Fitting a minibinder to a response regulator

The surface covered by the binder is formed by two helices and a neighboring loop, where hydrophobic side chains lie among charged ones. It belongs to a response regulator with a CheY-like receiver domain and a winged-helix DNA-binding domain, and the sequence shown may be just one domain of that protein. All structures here are modeled, so read every effect on binding as a prediction rather than a measurement.

Target sequence: MATILIIDDSPTDVRVFTTLLERAGHQVVAVSSAEEGIERVRTDMPNLVIMDVIMPGMNGFQATRTLTRDPKTQNVPIVMITTKSMETDRVWGLRQGARAFITKPVNEKELLACINELLPSEK

Starting binder, 65 residues: QPVSDEELERFLREFRSRIRDFRKNGDDRDDQIEFAEVFVESLKRTYGLSDEFARRLERILLRFI

A model of the two together, with the target as the first chain:
């Protein structure tokens, strides 16, 4: 079981992801801006972050870079989830330090498998 | 030749939009250059651009940085 932070300004997407992840036994916290998300990672040190790309203000690429360049937060795995489907966006997101990049609409099995792979094993 | 004028203009608009975001967030010129390289290589793969066209496109994009 893990604590997962969702950074996404879409109430619909947040509800969908929260429902899925809570059914999988995770604790979920959600924020609606990159700036709030960065502060929340620093405060709470979640086990994983789900990062939307398209948000007002700071976008998810920039937020990911901020978190991965900060020694205090750089080890928190970040999964980017976005409607952007160009190969450019995927390569750029991974170069910012994201551990995975998933295109919306999200497949439930794909998301859960990705999260399980990135969360630390109890062994 | 494999890319219409309309598609080229769309690529340029998208690139300029991304460069504006880099500047607003204080990202440096080296990051912008890296993004331009990623942008062109991704388009080359997606649209099957020739090496010559991709190099020409990259030169054009770097002028916006």
């Amino acid at each position: 079981m893990a604590t997962i932070l969702i950074i996404d300004d879409s109430p619909t997407d947040v509800r969908v992801f929260t429902t899925l992840l809570e059914r999988a036994g995770h604790q979920v916290v959600a924020v609606s801006s990159a700036e709030e998300g960065i502060e929340r990672v620093r405060t709470d040190m979640p086990n994983l972050v789900i990062m939307d790309v398209i948000m007002p203000g700071m976008n998810g690429f920039q937020a990911t870079r901020t978190l991965t360049r900060d020694p205090k937060t750089q080890n928190v795995p970040i999964v980017m989830i976005t409607t952007k489907s160009m190969e450019t966006d995927r390569v750029w997101g991974l170069r910012q330090g994201a551990r995975a990049f998933i295109t919306k609409p999200v497949n439930e099995k794909e998301l859960l498998a990705c999260i399980n792979e990135l969360l630390p094993s109890e062994k | 030749q494999p890319v219409s004028d309309e598609e080229l203009e769309r690529f340029l608009r998208e690139f300029r939009s991304r460069i504006r975001d880099f500047r607003k967030n204080g990202d440096d010129r080296d990051d912008q250059i890296e993004f331009a390289e990623v942008f062109v290589e991704s388009l080359k793969r997606t649209y099957g651009l020739s090496d010559e066209f991709a190099r020409r496109l990259e030169r054009i994009l770097l002028r916006f940085i």

Each step changes the parent sequence, meaning the best design so far, and is compared with it. The starting binder has no reliably modeled position on the target.

Is the variant with A36L and S42V a poorer binder than the parent sequence? No, it is predicted to be a better one. Both changes lie in the binder's second helix. V42 now rests against target E87, T88 and V91, while L36 makes no consistent contact with the target. Valine plausibly gives this patch a nonpolar partner and leucine may steady the binder's fold, but their contributions cannot be separated. Both are kept.

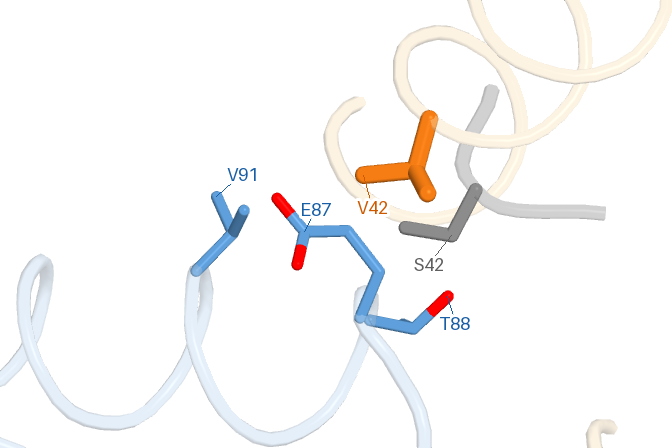
S42V beside target E87, T88 and V91, with the old side chain in gray, the new one in orange and target residues in blue. Dashes in these pictures mark polar contacts in a single prediction; the description keeps to bonds found in a majority of the models.

Does D31N favor or disfavor binding? It favors binding in the model, and is carried forward. D31, in the second helix, forms a salt bridge with target R65, whereas N31 only grazes R65 and W92. Binder V38 gains contact with target W92, and binder N25 loses a hydrogen bond to target Q62. Giving up the charge may let the helix settle more snugly.

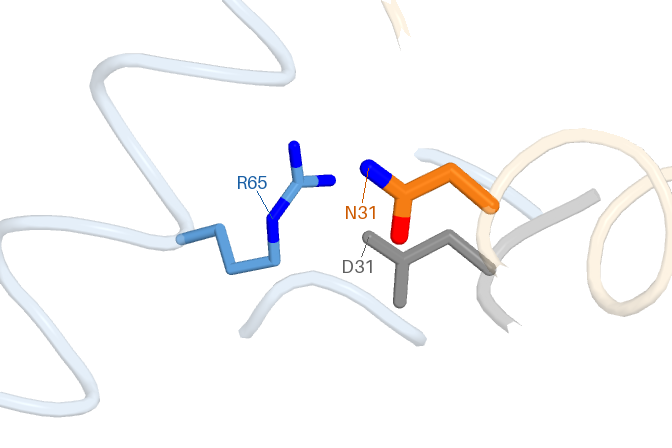
D31N beside target R65.

Does E34D leave the binder holding the target better or worse? Better, by prediction, so D34 stays. Both acids lie against target W92 and pair with target R95. The shorter one may make room for binder E37, a turn further along the helix, which gains its own salt bridge to R95.

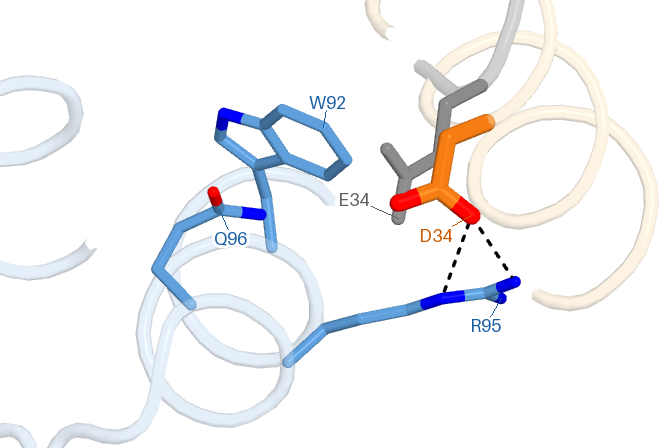
E34D with target W92, R95 and Q96.

What do N25L and R45K do to affinity? They lower the predicted affinity sharply, and neither is kept. In the first helix, N25 touches target Q62 and hydrogen-bonds to it through the backbone; L25 touches target M58 and Q62 without that bond. In the second helix, K45 fails to keep the salt bridge from R45 to target E87. Binder E14 and R18 pick up contacts with target M86 and K84, but these do not compensate. Either change could be responsible.

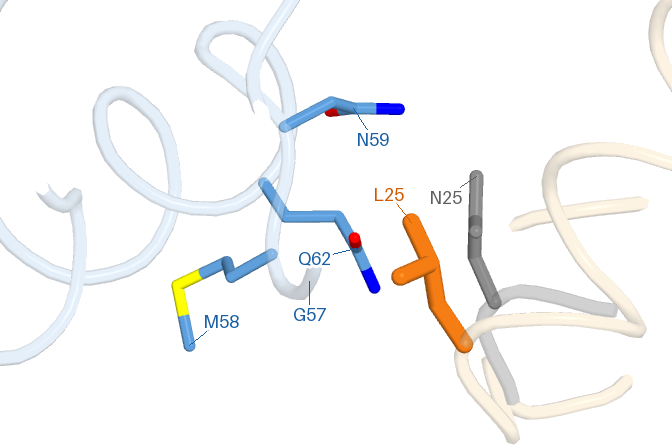
N25L with target G57, M58, N59 and Q62.

Is binding gained or reduced with N31E and R63K? Predicted binding is reduced, and the parent sequence stands. N31 only brushes target R65, R69 and W92, while E31 packs against R65 and restores a salt bridge. Position 63, in the third helix, has no lasting target contact either way. Together with D31N, this suggests that an acid suits position 31 poorly despite the nearby arginines, though R63K may contribute.

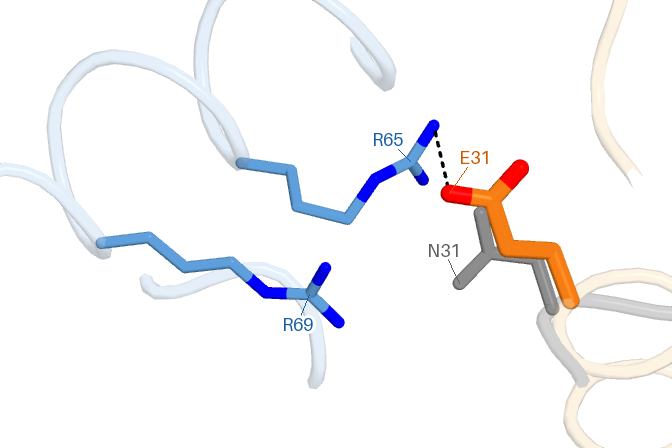
N31E beside target R65 and R69.

Is the variant with R18E and E41I a poorer binder than the parent sequence? Yes, it is predicted to be far poorer, with no reliable placement on the target, and is dropped. R18, in the first helix, pairs with target D89, although it also sits near the like-charged K84. Glutamate would be expected to repel D89. E41 has no regular target contact to lose, which makes the charge reversal the likelier cause, without proving it.

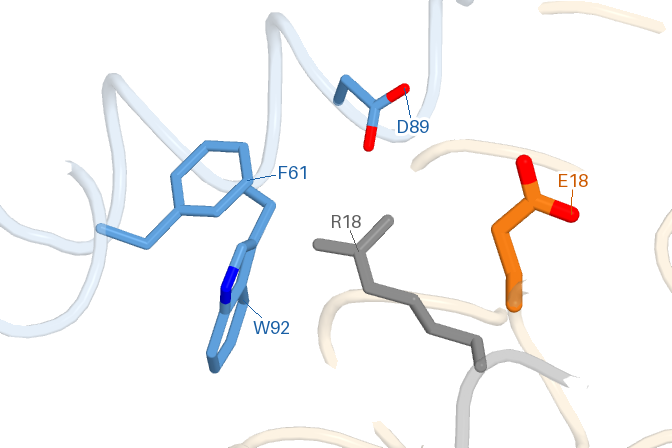
R18E laid onto the earlier design's pose, with target F61, D89 and W92.

Do F35W and V38Y favor or disfavor binding? They strongly disfavor predicted binding and are discarded. In the parent's second helix, F35 lies against target T88 and W92, and V38 against V91, W92 and R95. With both enlarged, the model finds no dependable arrangement of the complex. One or both new rings probably crowd a closely fitted patch.

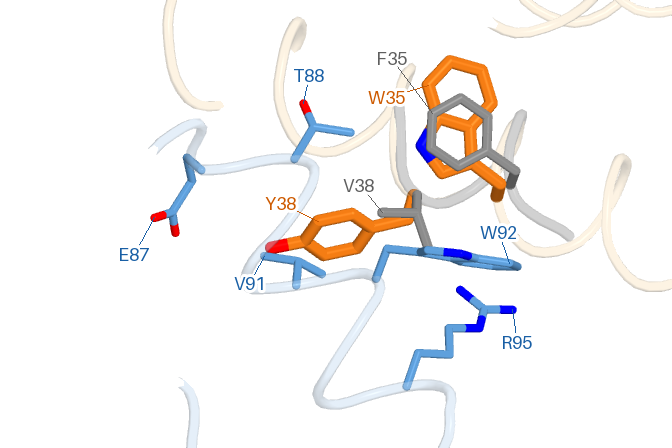
V38Y and F35W laid onto the earlier design's pose, with target E87, T88, V91, W92 and R95.

Do D30G and F39Y leave binding better or worse? Better, according to the model, and both join the parent sequence. Neither D30 nor G30 engages the target steadily, and Y39 skims target T88 just as F39 does. The contacts do not explain this gain from two second-helix changes.

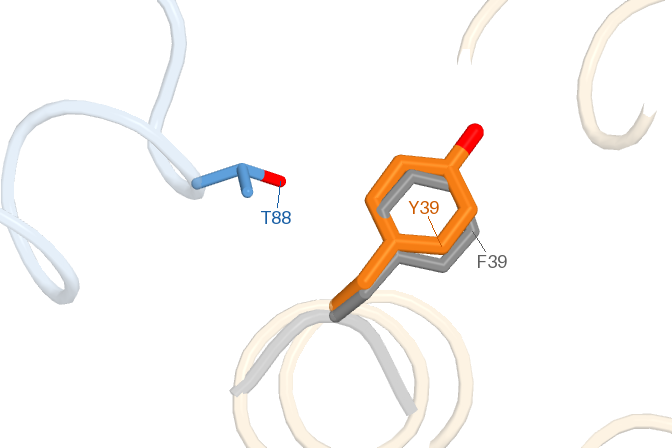
F39Y beside target T88.

What does N31Y do to affinity? It lowers the modeled affinity greatly, so N31 remains. In the current parent, N31 rests on target R65. Tyrosine touches both R65 and W92, while binder R18 comes close to the positive charge of target K84. The bulky ring may nudge the binder out of register, so that added contact comes with a poorer fit.

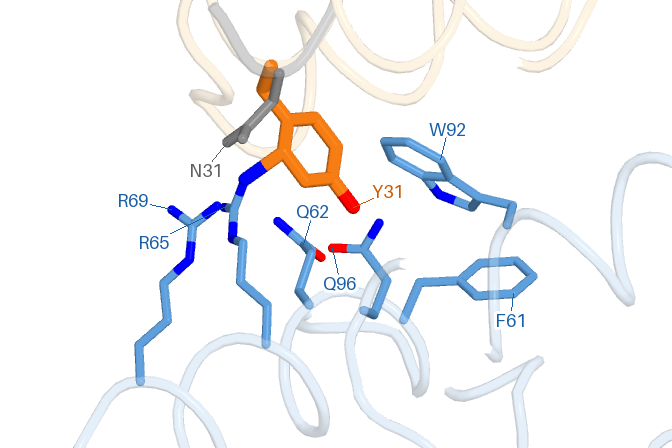
N31Y among target F61, Q62, R65, R69, W92 and Q96.

Is binding gained or reduced with Y39R? It is predicted to be heavily reduced, and tyrosine is retained. Y39 has only a glancing contact with target T88, yet with arginine the binder no longer docks convincingly. Since phenylalanine and tyrosine both serve here, an aromatic ring may support the binder's own packing in a way a flexible, charged chain cannot.

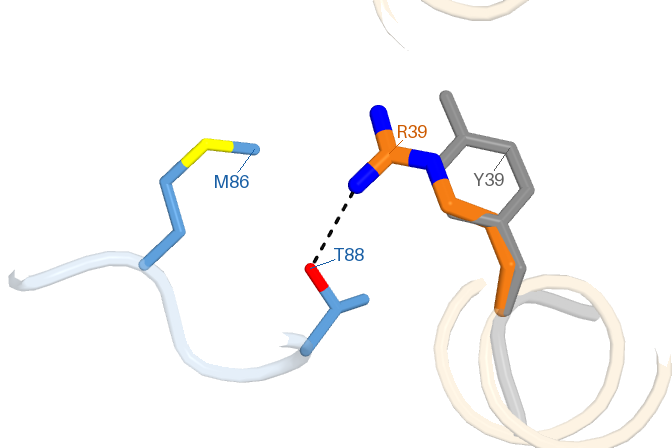
Y39R with target M86 and T88.

Is the F22I variant a poorer binder than the parent sequence? Yes, far poorer by prediction, and it is set aside. Both residues reach from the first helix to target W92, and binder N31 even gains a hydrogen bond to target R69. The contacts leave the loss unexplained, though isoleucine's branch near the backbone may fit the space badly.

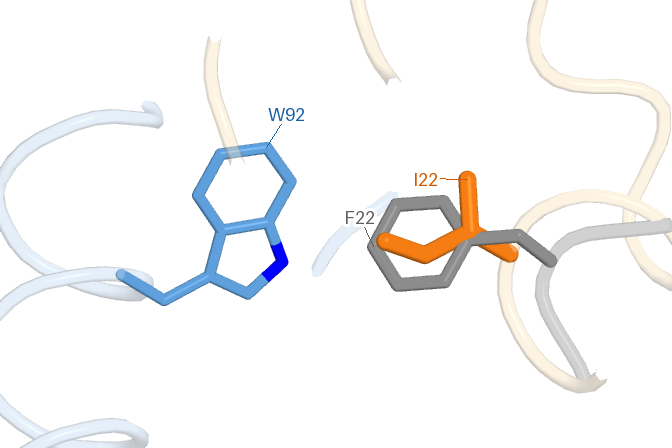
F22I beside target W92.

Does F35D favor or disfavor binding? It strongly disfavors binding in the model, so F35 stays. The phenyl ring covers target T88 and W92, and with aspartate no trustworthy complex emerges. This single change shows that the position matters, probably because a small charged group loses the packing and is costly to bury.

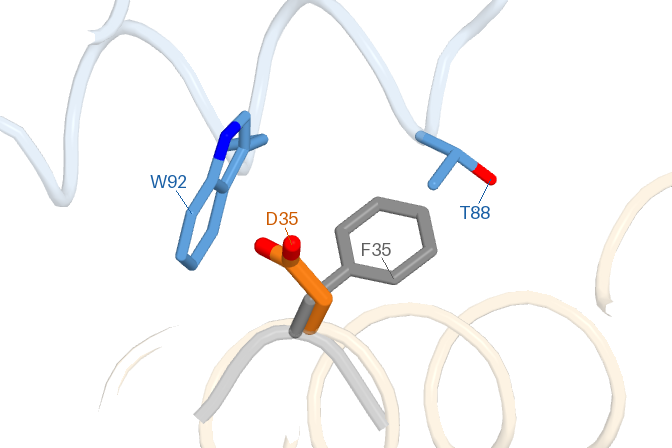
F35D laid onto the earlier design's pose, with target T88 and W92.

Do R18K and N25H leave binding better or worse? Neither; predicted binding looks about equal, and the parent sequence is unchanged. K18 preserves the salt bridge to target D89, though it lies near target K84. H25 keeps asparagine's packing and backbone hydrogen bond with target Q62, and adds a bond to the backbone of target G57. Both replacements seem to do much the same job as before.

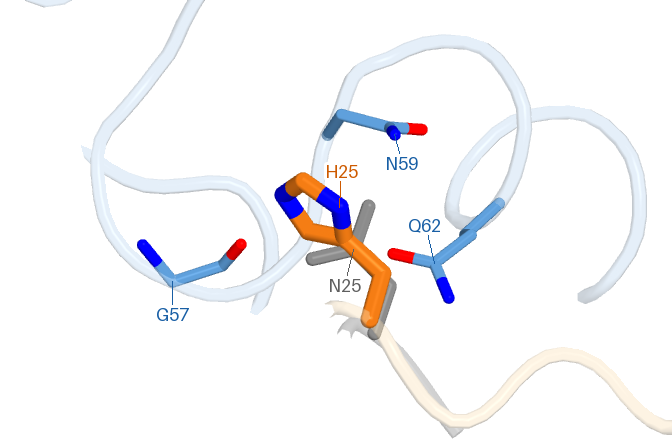
N25H with target G57, N59 and Q62.

What do V42D and R45Y do to affinity? They lower the computed affinity steeply and are not adopted. D42 still touches target E87 and T88 and forms hydrogen bonds to T88, but gives up valine's contact with V91 and puts an acid beside E87. Y45 loses the salt bridge to E87. Further off, binder N31 leaves target R65, binder D34 loses its pairing with target R95, and binder R18 nears target K84. Either change could be unsettling the interface.

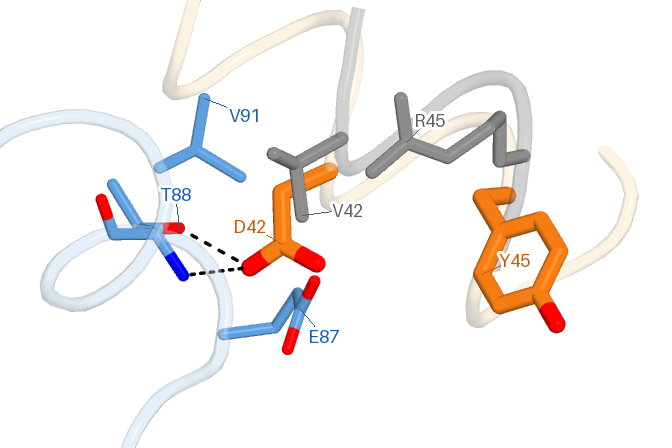
V42D and R45Y with target E87, T88 and V91.

Is binding gained or reduced with E14D and F22Y? It is much reduced in the prediction, and both are left behind. Either acid at position 14, in the first helix, scarcely meets target M86. Y22 trades packing on target W92 for a hydrogen bond to it and leans on target F61. Binder F35 loses target T88, and binder E37 loses its bridge to target R95. The hydroxyl may be shifting the binder, though E14D cannot be cleared.

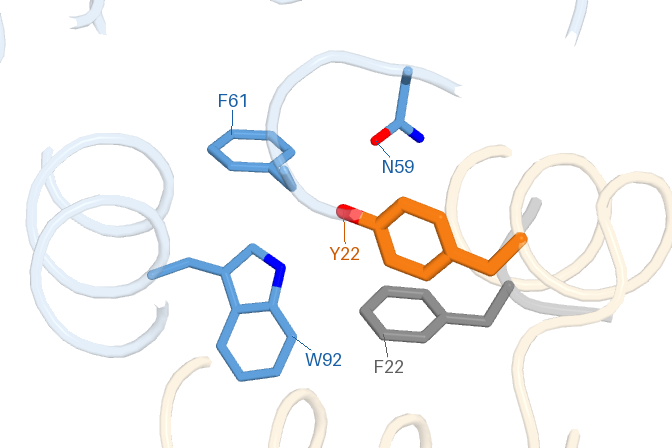
F22Y with target N59, F61 and W92.

Is the variant with P2N, F22M and N25L a poorer binder than the parent sequence? No, it is predicted to be better, and all three are kept. Position 2, in a loop, stays without steady target contact. M22 maintains the packing on target W92, perhaps because its flexible, unbranched chain adapts where isoleucine cannot. L25 moves its packing from target Q62 to N59 and keeps the backbone hydrogen bond to Q62. No single change can claim the gain, but leucine's success here casts more suspicion on R45K in the earlier pair.

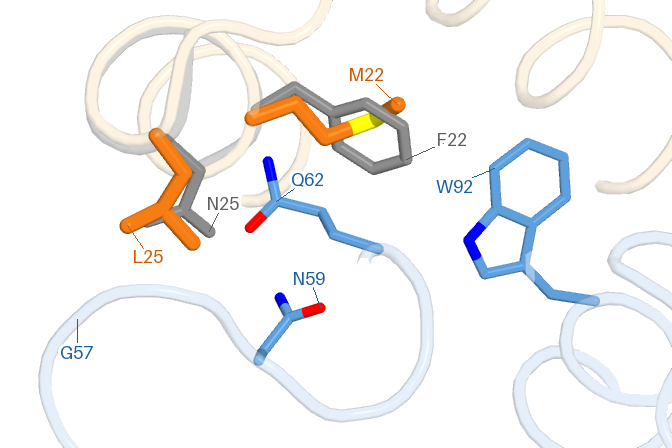
N25L and F22M with target G57, N59, Q62 and W92.

This last variant is the best overall, with a confidently modeled interface and far better predicted binding than the start.

Final binder: QNVSDEELERFLREFRSRIRDMRKLGDDRGNQIDFLEVYVEVLKRTYGLSDEFARRLERILLRFI

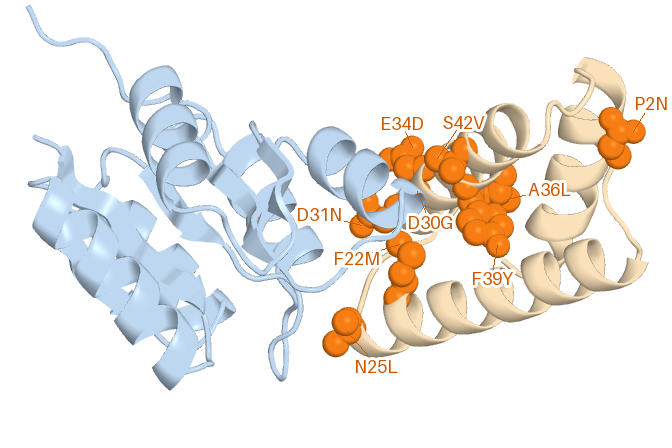
The final complex, with the target in pale blue, the binder in pale orange and side chains that differ from the start as orange spheres.

The predictions favor a close, largely nonpolar fit around target W92, T88 and V91. On the binder, that means methionine or phenylalanine at 22, phenylalanine at 35 and valine at 38 and 42, with a short acid at 34 also lying against W92. Position 39 does well with an aromatic ring despite its slight contact.

Around this center, the models favor a positive residue at binder position 18 facing target D89, and a small, neutral asparagine at 31 against target R65. Binder D27 supplies a salt bridge to R65 and a hydrogen bond to Q62, though it is never varied. Position 25 accepts asparagine, histidine or leucine when the backbone bond to Q62 survives. Arginine at 45 seems worth keeping, although it is only replaced in paired changes and its bridge to target E87 is not among the final contacts.

The clearest things to avoid, by prediction, are isoleucine at 22, tyrosine at 31, aspartate at 35 and arginine at 39. Paired changes also argue against acids at 18, 31 and 42, tyrosine at 22, and enlarging 35 and 38 together. On this surface, an extra hydrogen bond or salt bridge appears to count for less than side chains that fit.